The target is a ParE-like toxin domain-containing protein.

Target sequence: MNYRLRSYTLPSFWDAYRRLPERVKQQARESYEYFLSDPRHPSLDFKRVGQRRPVYSVRVNIDYRALGVLDSGEIVWFWIGPHDEYDRLLRRN

Starting binder sequence: MSKREYNYKKFNEVFPKVEKEIKEFLRNIIKERNVKLTKKAIIKLMIEAEKEAKKLLKKYLGDDEDVIDFILPLVVEAIHDFLLEAKKKQ

The predicted pose of the binder on its target:
Amino acid sequence: MNYRLRSYTLPSFWDAYRRLPERVKQQARESYEYFLSDPRHPSLDFKRVGQRRPVYSVRVNIDYRALGVLDSGEIVWFWIGPHDEYDRLLRRN
Amino acid sequence: MSKREYNYKKFNEVFPKVEKEIKEFLRNIIKERNVKLTKKAIIKLMIEAEKEAKKLLKKYLGDDEDVIDFILPLVVEAIHDFLLEAKKKQ
């Protein structure tokens, strides 16, 4: 079975991406390539992090994550950044 | 006050206001344009609503870009949730 998802990005994702260190931008591009090939690739740790909302996370590296909302086989990426910024706030809701 | 504590304080103060306003913005667009909420329509509306949300955040927070960047993704989550619920009612 092919696990490919259609992927979209919002302007807010690109705003956050542009502020990343160059090394992290490269790692984000690599993660995106893995995601296009197989969202279940072990290095991605693709998982739901939203309790009530369908927010999903992928790993860019040890410190950075990208977030998207998933609807019927399509994911819309809206943020990328240090994972500690969002873990605590996501759990508050 | 730490940056994290400041961000949470501003989030608690501002997010409910922006969430209310952005939902009303979307309600008005859906009604006025008679929008059928297909998957493509939802993505287009998310792009529009994100632009409006950033304007609203700037209204309350001025040029505090760090706090705006902290709150905006959470508004995007609320936008998506609202649109999915509105679709169910169609």
């Amino acid at each position: 079975m092919n696990y490919r998802l259609r992927s979209y990005t919002l302007p807010s994702f690109w705003d956050a991406y542009r502020r990343l260190p160059e090394r992290v931008k490269q790692q984000a591009r690599e993660s995106y390539e893995y995601f296009l090939s197989d969202p279940r690739h072990p290095s991605l740790d693709f998982k739901r992090v939203g309790q009530r909302r369908p927010v999903y996370s992928v790993r860019v590296n040890i410190d950075y994550r990208a977030l998207g909302v998933l609807d019927s086989g399509e994911i819309v990426w809206f943020w990328i950044g240090p994972h500690d910024e969002y873990d605590r706030l996501l759990r508050r809701n | 006050m730490s940056k994290r504590e400041y961000n949470y304080k501003k989030f608690n103060e501002v997010f409910p206001k922006v969430e209310k306003e952005i939902k009303e913005f979307l309600r008005n667009i859906i009604k006025e344009r008679n929008v059928k909420l297909t998957k493509k329509a939802i993505i287009k509306l998310m792009i529009e609503a994100e632009k409006e949300a950033k304007k609203l955040l700037k209204k309350y927070l001025g040029d505090d870009e760090d706090v705006i960047d902290f709150i905006l993704p959470l508004v995007v989550e609320a936008i998506h949730d609202f649109l999915l619920e509105a679709k169910k009612k169609q």

All structures and binding changes described here are computed predictions, not laboratory observations.

In the starting binder, Phe11 grazes target Arg92 and His80 rests on target Val69. Does tyrosine in place of Phe11, with lysine in place of His80, reduce affinity for the target?

Result: Yes, predicted affinity decreases, and the starting design stays. No reliable bound structure emerges, so contacts cannot explain the loss, and neither substitution can be blamed alone.

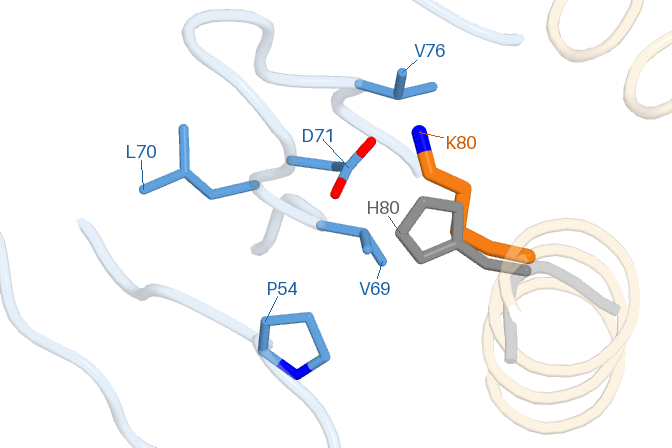
Lysine in place of His80 near target Val69, Leu70 and Asp71, with the old side chain gray, the new one orange and target residues blue. Only one of the repeated predictions is pictured each time, with dashes for its possible hydrogen bonds; only those that persist from model to model count as bonds in the text.

Leu84, in the binder's third helix, just brushes target Asp71. With glutamate in place of Leu84, would you class binding as increased, decreased or unchanged?

Result: Decreased, in the prediction. The modelled complex is too uncertain to read, but a negative charge plausibly suits the neighbourhood of an aspartate less well than leucine does.

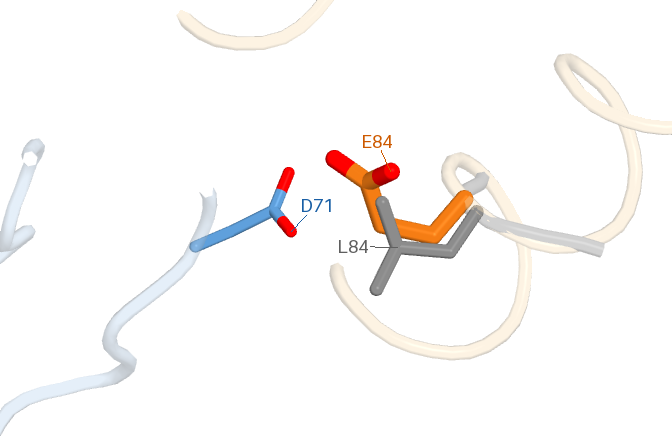
Glutamate in place of Leu84, beside target Asp71.

Ala78, on the same helix, scarcely reaches target Arg53. Say we need a binder at least as good as the starting one. Does aspartate in place of Ala78 clear that bar?

Result: Yes, and it is predicted to surpass it by far. Asp78 forms salt bridges with target Arg53 and Arg92, and the latter also gains contacts with binder Phe15 and Glu19. The likely reason is that a carboxylate complements these arginines as a methyl group cannot. This becomes the best design so far.

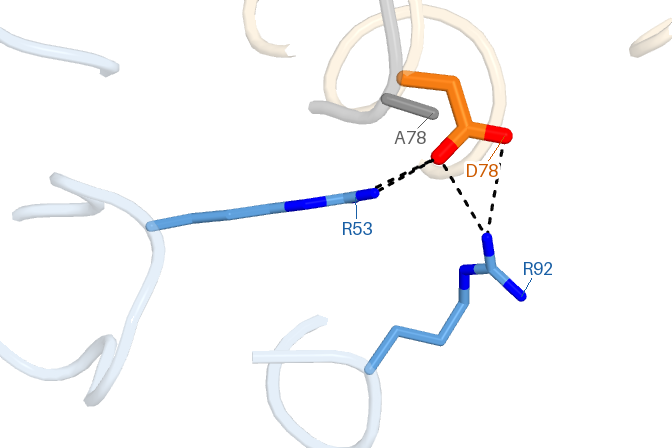
Aspartate in place of Ala78, with target Arg53 and Arg92.

Arg4, in the binder's first helix, sits near another positive charge, target Arg91. Suppose we had tryptophan in place of Arg4. Would this be a poorer binder?

Result: Yes, it is predicted to be poorer than the best design so far. Trp4 lies against target Arg88, but binder Phe70 loses its hold on that residue, and Asp78 its bridge to target Arg92. Accommodating the bulky ring may cost more than relieving the repulsion gains.

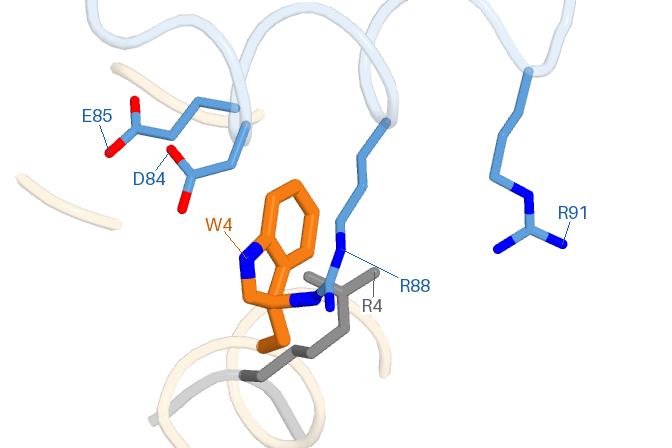
Tryptophan in place of Arg4, with target Glu85, Arg88 and Arg91.

Binder Tyr8 skims target Arg88 and Arg91. Binder Glu77 pairs with the target's Arg53, rests on its Phe78 and hydrogen-bonds to its Asn93. How would binding shift with glutamate in place of Tyr8 and glutamine in place of Glu77?

Result: It is predicted to strengthen, and both substitutions carry forward. Glu8 forms a salt bridge with target Arg91. Gln77 gives up its charge but keeps its neighbours and adds a hydrogen bond to the backbone of target Leu89. Either change could account for the gain.

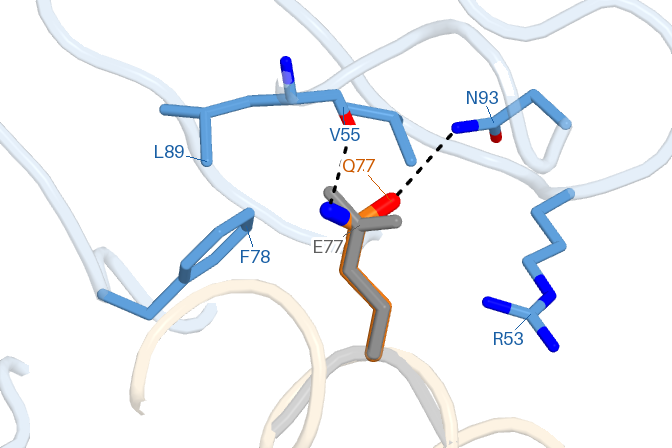
Glutamine in place of Glu77, among target Arg53, Phe78, Leu89 and Asn93.

In the best design so far, Leu84 lies against target Asp71. Does asparagine in place of Leu84 make the binder stickier?

Result: No, it is predicted to be far less sticky. Asn84 hardly reaches Asp71, while binder Ile43 and Met46 lose touch with target Glu74 and Val76, respectively. Leucine's nonpolar bulk may help seat this whole edge of the interface.

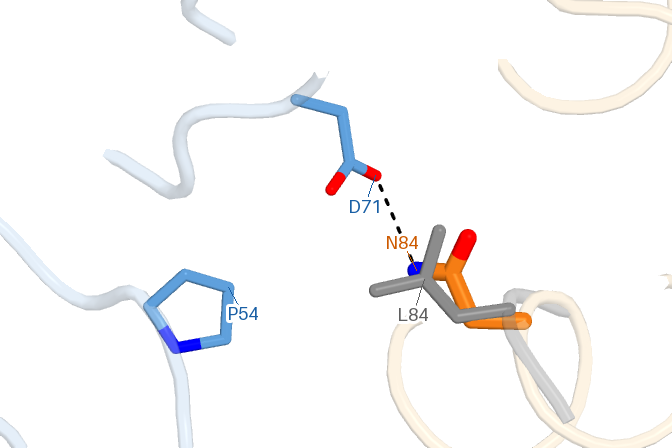
Asparagine in place of Leu84, with target Pro54 and Asp71.

Leu74, in the binder's third helix, makes a hydrophobic contact with target Leu89. Does aspartate in place of Leu74 reduce affinity?

Result: No, computed affinity seems steady. Asp74 pairs with target Arg88, and binder Asp78 bridges to target Arg92, so charge attraction may offset the lost packing. With no clear gain, Leu74 stays.

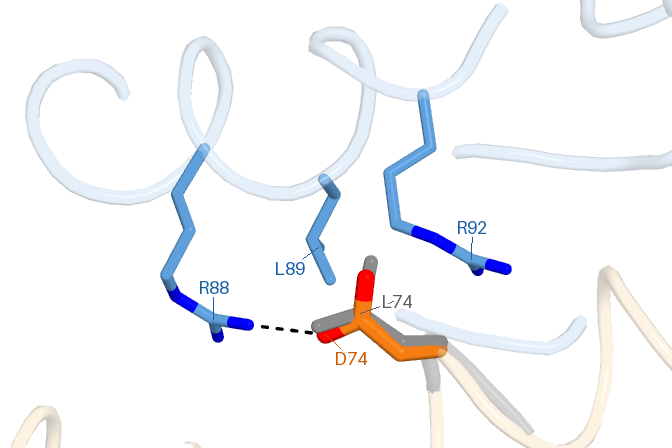
Aspartate in place of Leu74, with target Arg88, Leu89 and Arg92.

Binder Met46 touches target Leu10 and Val76, Leu74 touches target Leu89, and His80 touches target Val69. Take isoleucine in place of Met46, valine in place of Leu74 and tyrosine in place of His80. Is binding increased, decreased or unchanged?

Result: Greatly decreased, by prediction. Ile46 keeps only Leu10, and Val74 falls almost out of reach of Leu89, although Tyr80 keeps Val69 and adds target Asp71. The shorter side chains may loosen the packing, but the three effects cannot be separated.

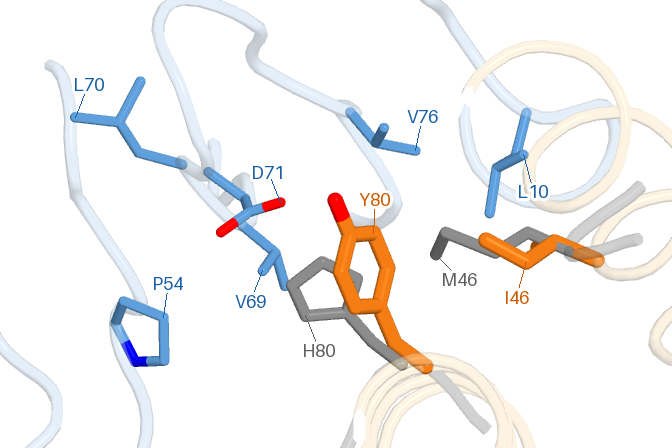
Tyrosine in place of His80 and isoleucine in place of Met46, with target Leu10, Val69, Asp71 and Val76.

Glu50, in the binder's second helix, fits against target Leu10, Pro11 and Ser12, hydrogen-bonding to the serine's backbone and side chain. Does tyrosine in place of Glu50 at least match the best design so far?

Result: No, it is predicted to fall far short. Tyr50 finds a hydrogen bond to target Asp15 but loses Leu10 and both bonds to Ser12. A large ring probably cannot reproduce a carboxylate's grip on the serine.

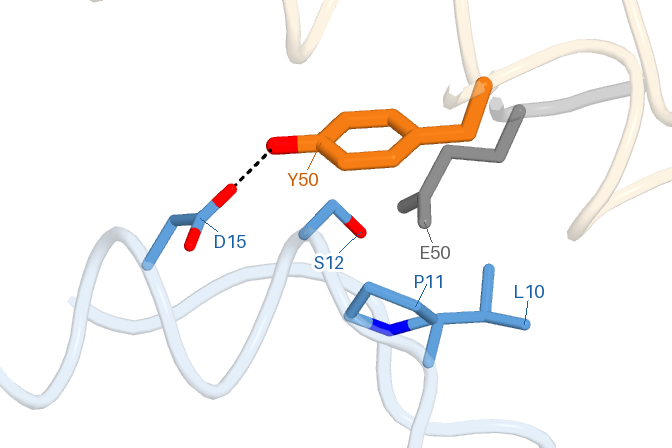
Tyrosine in place of Glu50, with target Leu10, Pro11, Ser12 and Asp15.

Return to binder Leu84, resting on target Asp71. Suppose we had tyrosine in place of Leu84. Would the binder be poorer?

Result: Yes, much poorer in the prediction. Tyr84 still touches Asp71, so that contact alone is not enough. Elsewhere some contacts form, while the binder loses others with target Glu74, Arg91 and Arg92. With glutamate and asparagine also worse, leucine's particular size and shape seem to matter.

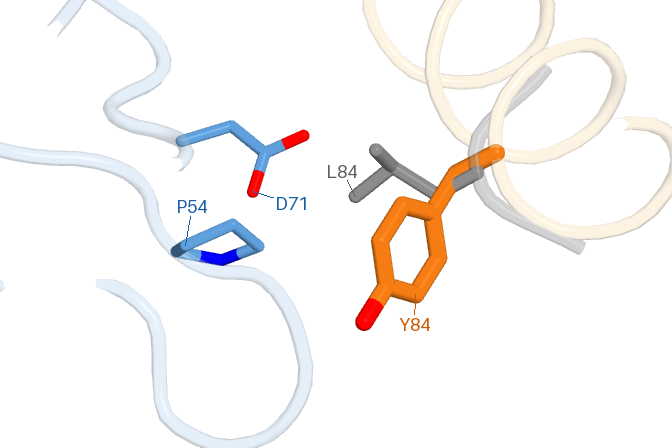
Tyrosine in place of Leu84, with target Pro54 and Asp71.

Binder Glu8 pairs with target Arg91, and Glu50 holds the target's stretch from Leu10 to Ser12. How would binding shift with aspartate in place of both Glu8 and Glu50?

Result: It is not expected to shift much, and the pair is not kept. Asp8 has no lasting partner, whereas Asp50 preserves the packing and both hydrogen bonds, and binder Ile47 and Lys51 now reach target Pro11. Either acid apparently serves at position 50.

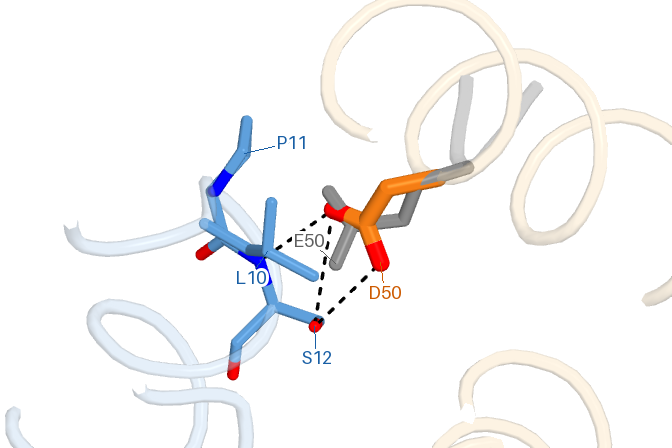
Aspartate in place of Glu50, with target Leu10, Pro11 and Ser12.

Asp69, in the binder's third helix, lies against target Arg19 and forms a salt bridge with it. Does isoleucine in place of Asp69 make the binder stickier?

Result: No, it is modelled as about equally sticky, so Asp69 stays. Ile69 still leans on Arg19 while binder Asp66 takes over the salt bridge, which may be why the charge is not missed.

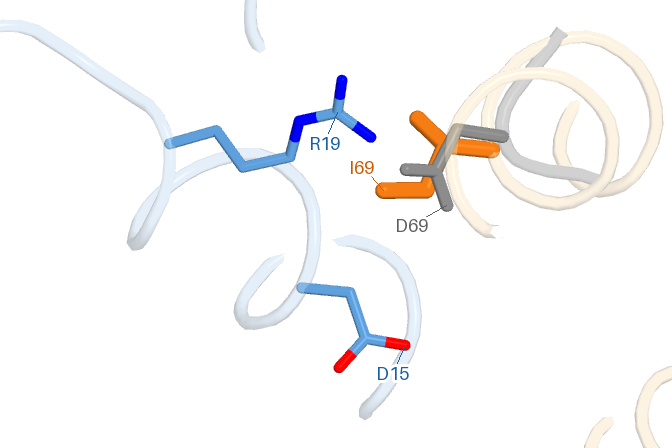
Isoleucine in place of Asp69, with target Asp15 and Arg19.

Binder Phe70 meets target Arg88 through both packing and a backbone hydrogen bond. Does glycine in place of Phe70 reduce affinity?

Result: No, predicted affinity holds roughly steady, and the best design so far stands. Gly70 keeps the hydrogen bond, which needs no side chain, suggesting that the ring adds little here.

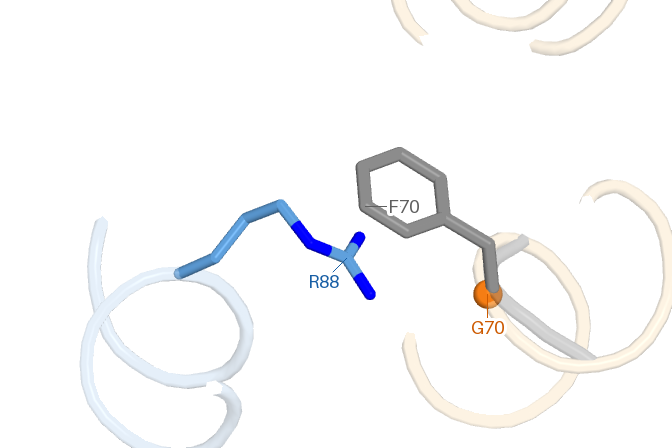
Glycine in place of Phe70, beside target Arg88.

Binder Glu50 grips target Ser12, and Asp69 pairs with target Arg19. Binder Gln77 touches target Arg53 and Phe78 and hydrogen-bonds to target Leu89 and Asn93. With aspartate in place of Glu50, methionine in place of Asp69 and isoleucine in place of Gln77, is binding increased, decreased or unchanged?

Result: Increased, by prediction, and all three carry forward. Asp50 keeps its hold on Ser12. Met69 stretches across target Asp15, Ala16 and Arg19, with binder Asp66 supplying the salt bridge. Ile77 loses the hydrogen bonds but nestles among target Arg53, Val55, Phe78 and Asn93. Broader nonpolar packing is a plausible cause, though no single substitution can claim the credit.

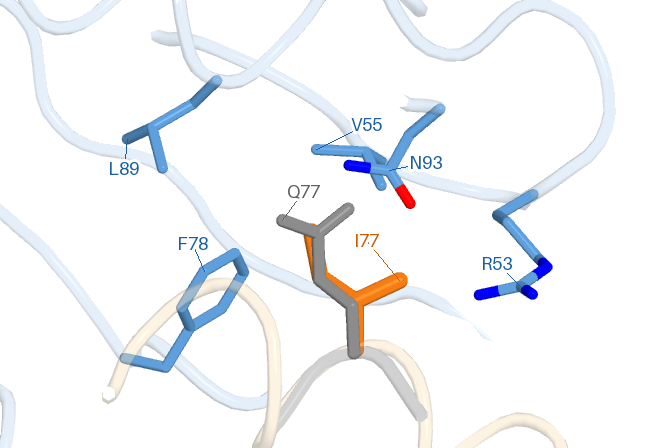
Isoleucine in place of Gln77, among target Arg53, Val55, Phe78 and Asn93.

Binder Asp81 forms a salt bridge with target Arg53. We need something at least as good as the best design so far. Does glutamate in place of Asp81 clear that bar?

Result: Yes, it roughly matches it in the prediction, without displacing it. The longer Glu81 reaches target Arg52 as well as Arg53. An extra salt bridge may be worth little where water competes for the charges.

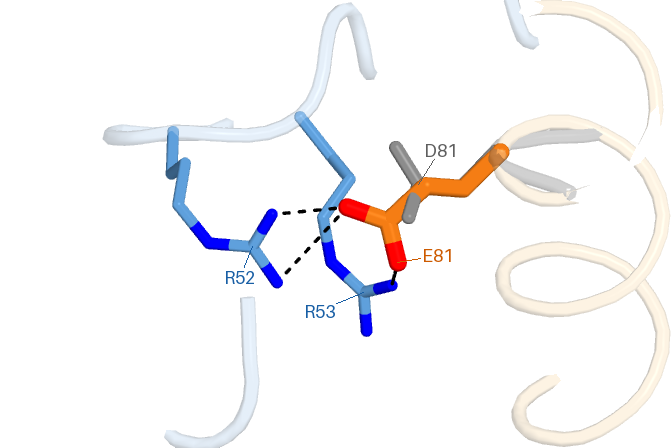
Glutamate in place of Asp81, with target Arg52 and Arg53.

Binder Ile77 sits among target Arg53, Val55, Phe78 and Asn93, and binder Asp78 pairs with that same arginine. Suppose we had valine in place of Ile77 and glutamate in place of Asp78. Would the binder be poorer?

Result: No, it is predicted to be about as good, though neither substitution is kept. Val77 loses only Asn93, and Glu78 retains the salt bridge. Both appear to preserve the chemistry that counts.

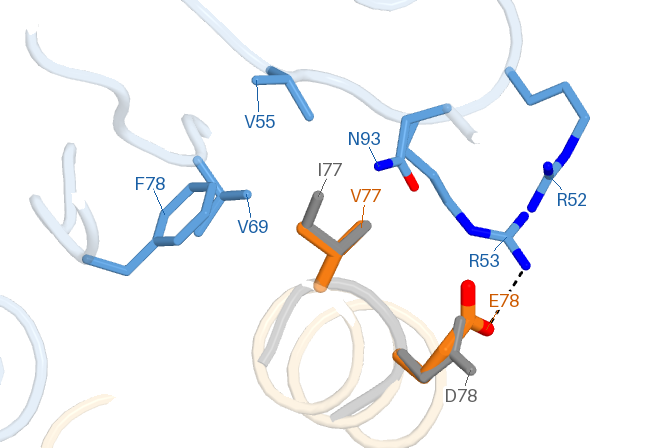
Valine in place of Ile77 and glutamate in place of Asp78, with target Arg53, Val55, Phe78 and Asn93.

Binder Lys54 pairs with target Asp15, while the binder's Val76 lies against target Leu10 and Phe78. How would binding shift with asparagine in place of Lys54 and tyrosine in place of Val76?

Result: It is predicted to weaken. Both new residues hydrogen-bond to target Ser12, but the Asp15 bridge disappears, and binder Met46 and Asp50 lose contact with Leu10. The missing charge, crowding by the ring, or both could be responsible.

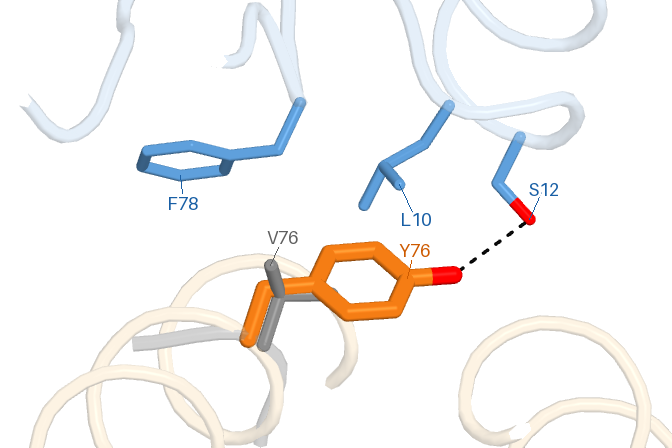
Tyrosine in place of binder Val76, with target Leu10, Ser12 and Phe78.

Binder Lys54 bridges to target Asp15, Pro73 rests on target Phe78, Trp79 and Leu89, and Ile77 touches target Arg53, Val55, Phe78 and Asn93. Is the binder stickier with arginine in place of Lys54, isoleucine in place of Pro73 and leucine in place of Ile77?

Result: No, it is computed to be less sticky. Arg54 keeps the salt bridge, but Ile73 loses Leu89, Leu77 loses Asn93, and binder Leu84 comes away from target Asp71. The third helix may sit less snugly, though no one substitution can be singled out.

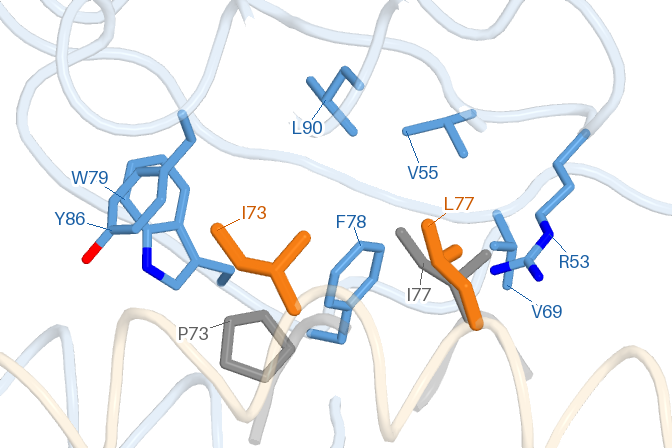
Leucine in place of Ile77 and isoleucine in place of Pro73, with target Arg53, Val55, Phe78 and Trp79.

In the best design so far, Glu8 forms salt bridges with target Arg88 and Arg92. Does phenylalanine in place of Glu8 reduce affinity?

Result: No, predicted affinity seems steady, and Glu8 stays. Phe8 settles against target Leu89, so hydrophobic contact may make up for the lost bridges.

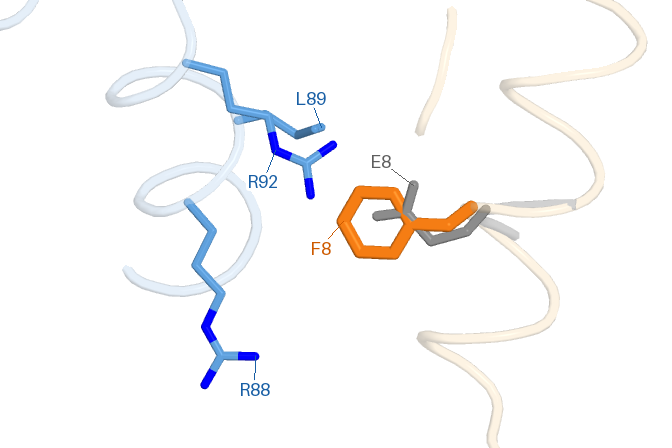
Phenylalanine in place of Glu8, with target Arg88, Leu89 and Arg92.

The best design overall has glutamate in place of Tyr8, aspartate in place of Glu50, methionine in place of Asp69, isoleucine in place of Glu77 and aspartate in place of Ala78. It is predicted to bind far better than the starting design, and its interface is modelled with confidence.

Final binder sequence: MSKREYNEKKFNEVFPKVEKEIKEFLRNIIKERNVKLTKKAIIKLMIEADKEAKKLLKKYLGDDEDVIMFILPLVVIDIHDFLLEAKKKQ

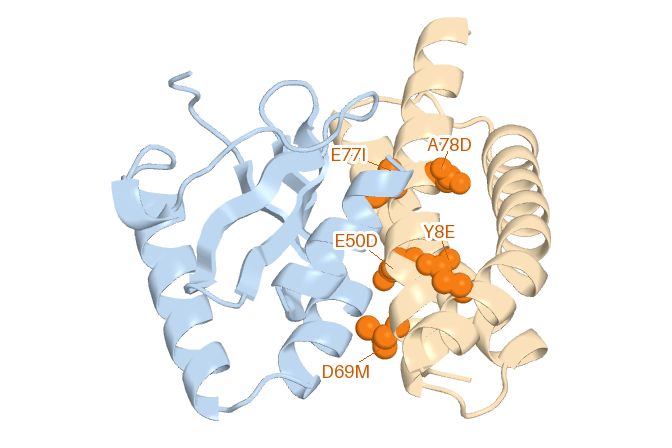
The whole final complex, with the target pale blue, the binder pale orange and side chains that differ from the start as orange spheres.

So what does this target want from a binder? The predictions favor an acid at binder position 78, facing target Arg53, the clearest gain from a single substitution. They favor another at position 50, where either aspartate or glutamate holds target Ser12. Over the target's hydrophobic patch of Leu10, Val55, Phe78 and Trp79, they favor closely fitting nonpolar side chains: binder Met46, Pro73, Val76, and isoleucine or valine at 77, although that evidence comes from combined substitutions. At binder position 84, they prefer leucine to every alternative tried.

Binder positions 8, 69, 70, 74 and 81 look more forgiving, and at several of them salt bridges and packing trade about evenly. The predictions argue against large aromatic rings at 4, 50 and 84, and possibly 76, and against counting a new contact as a gain before seeing what it displaces.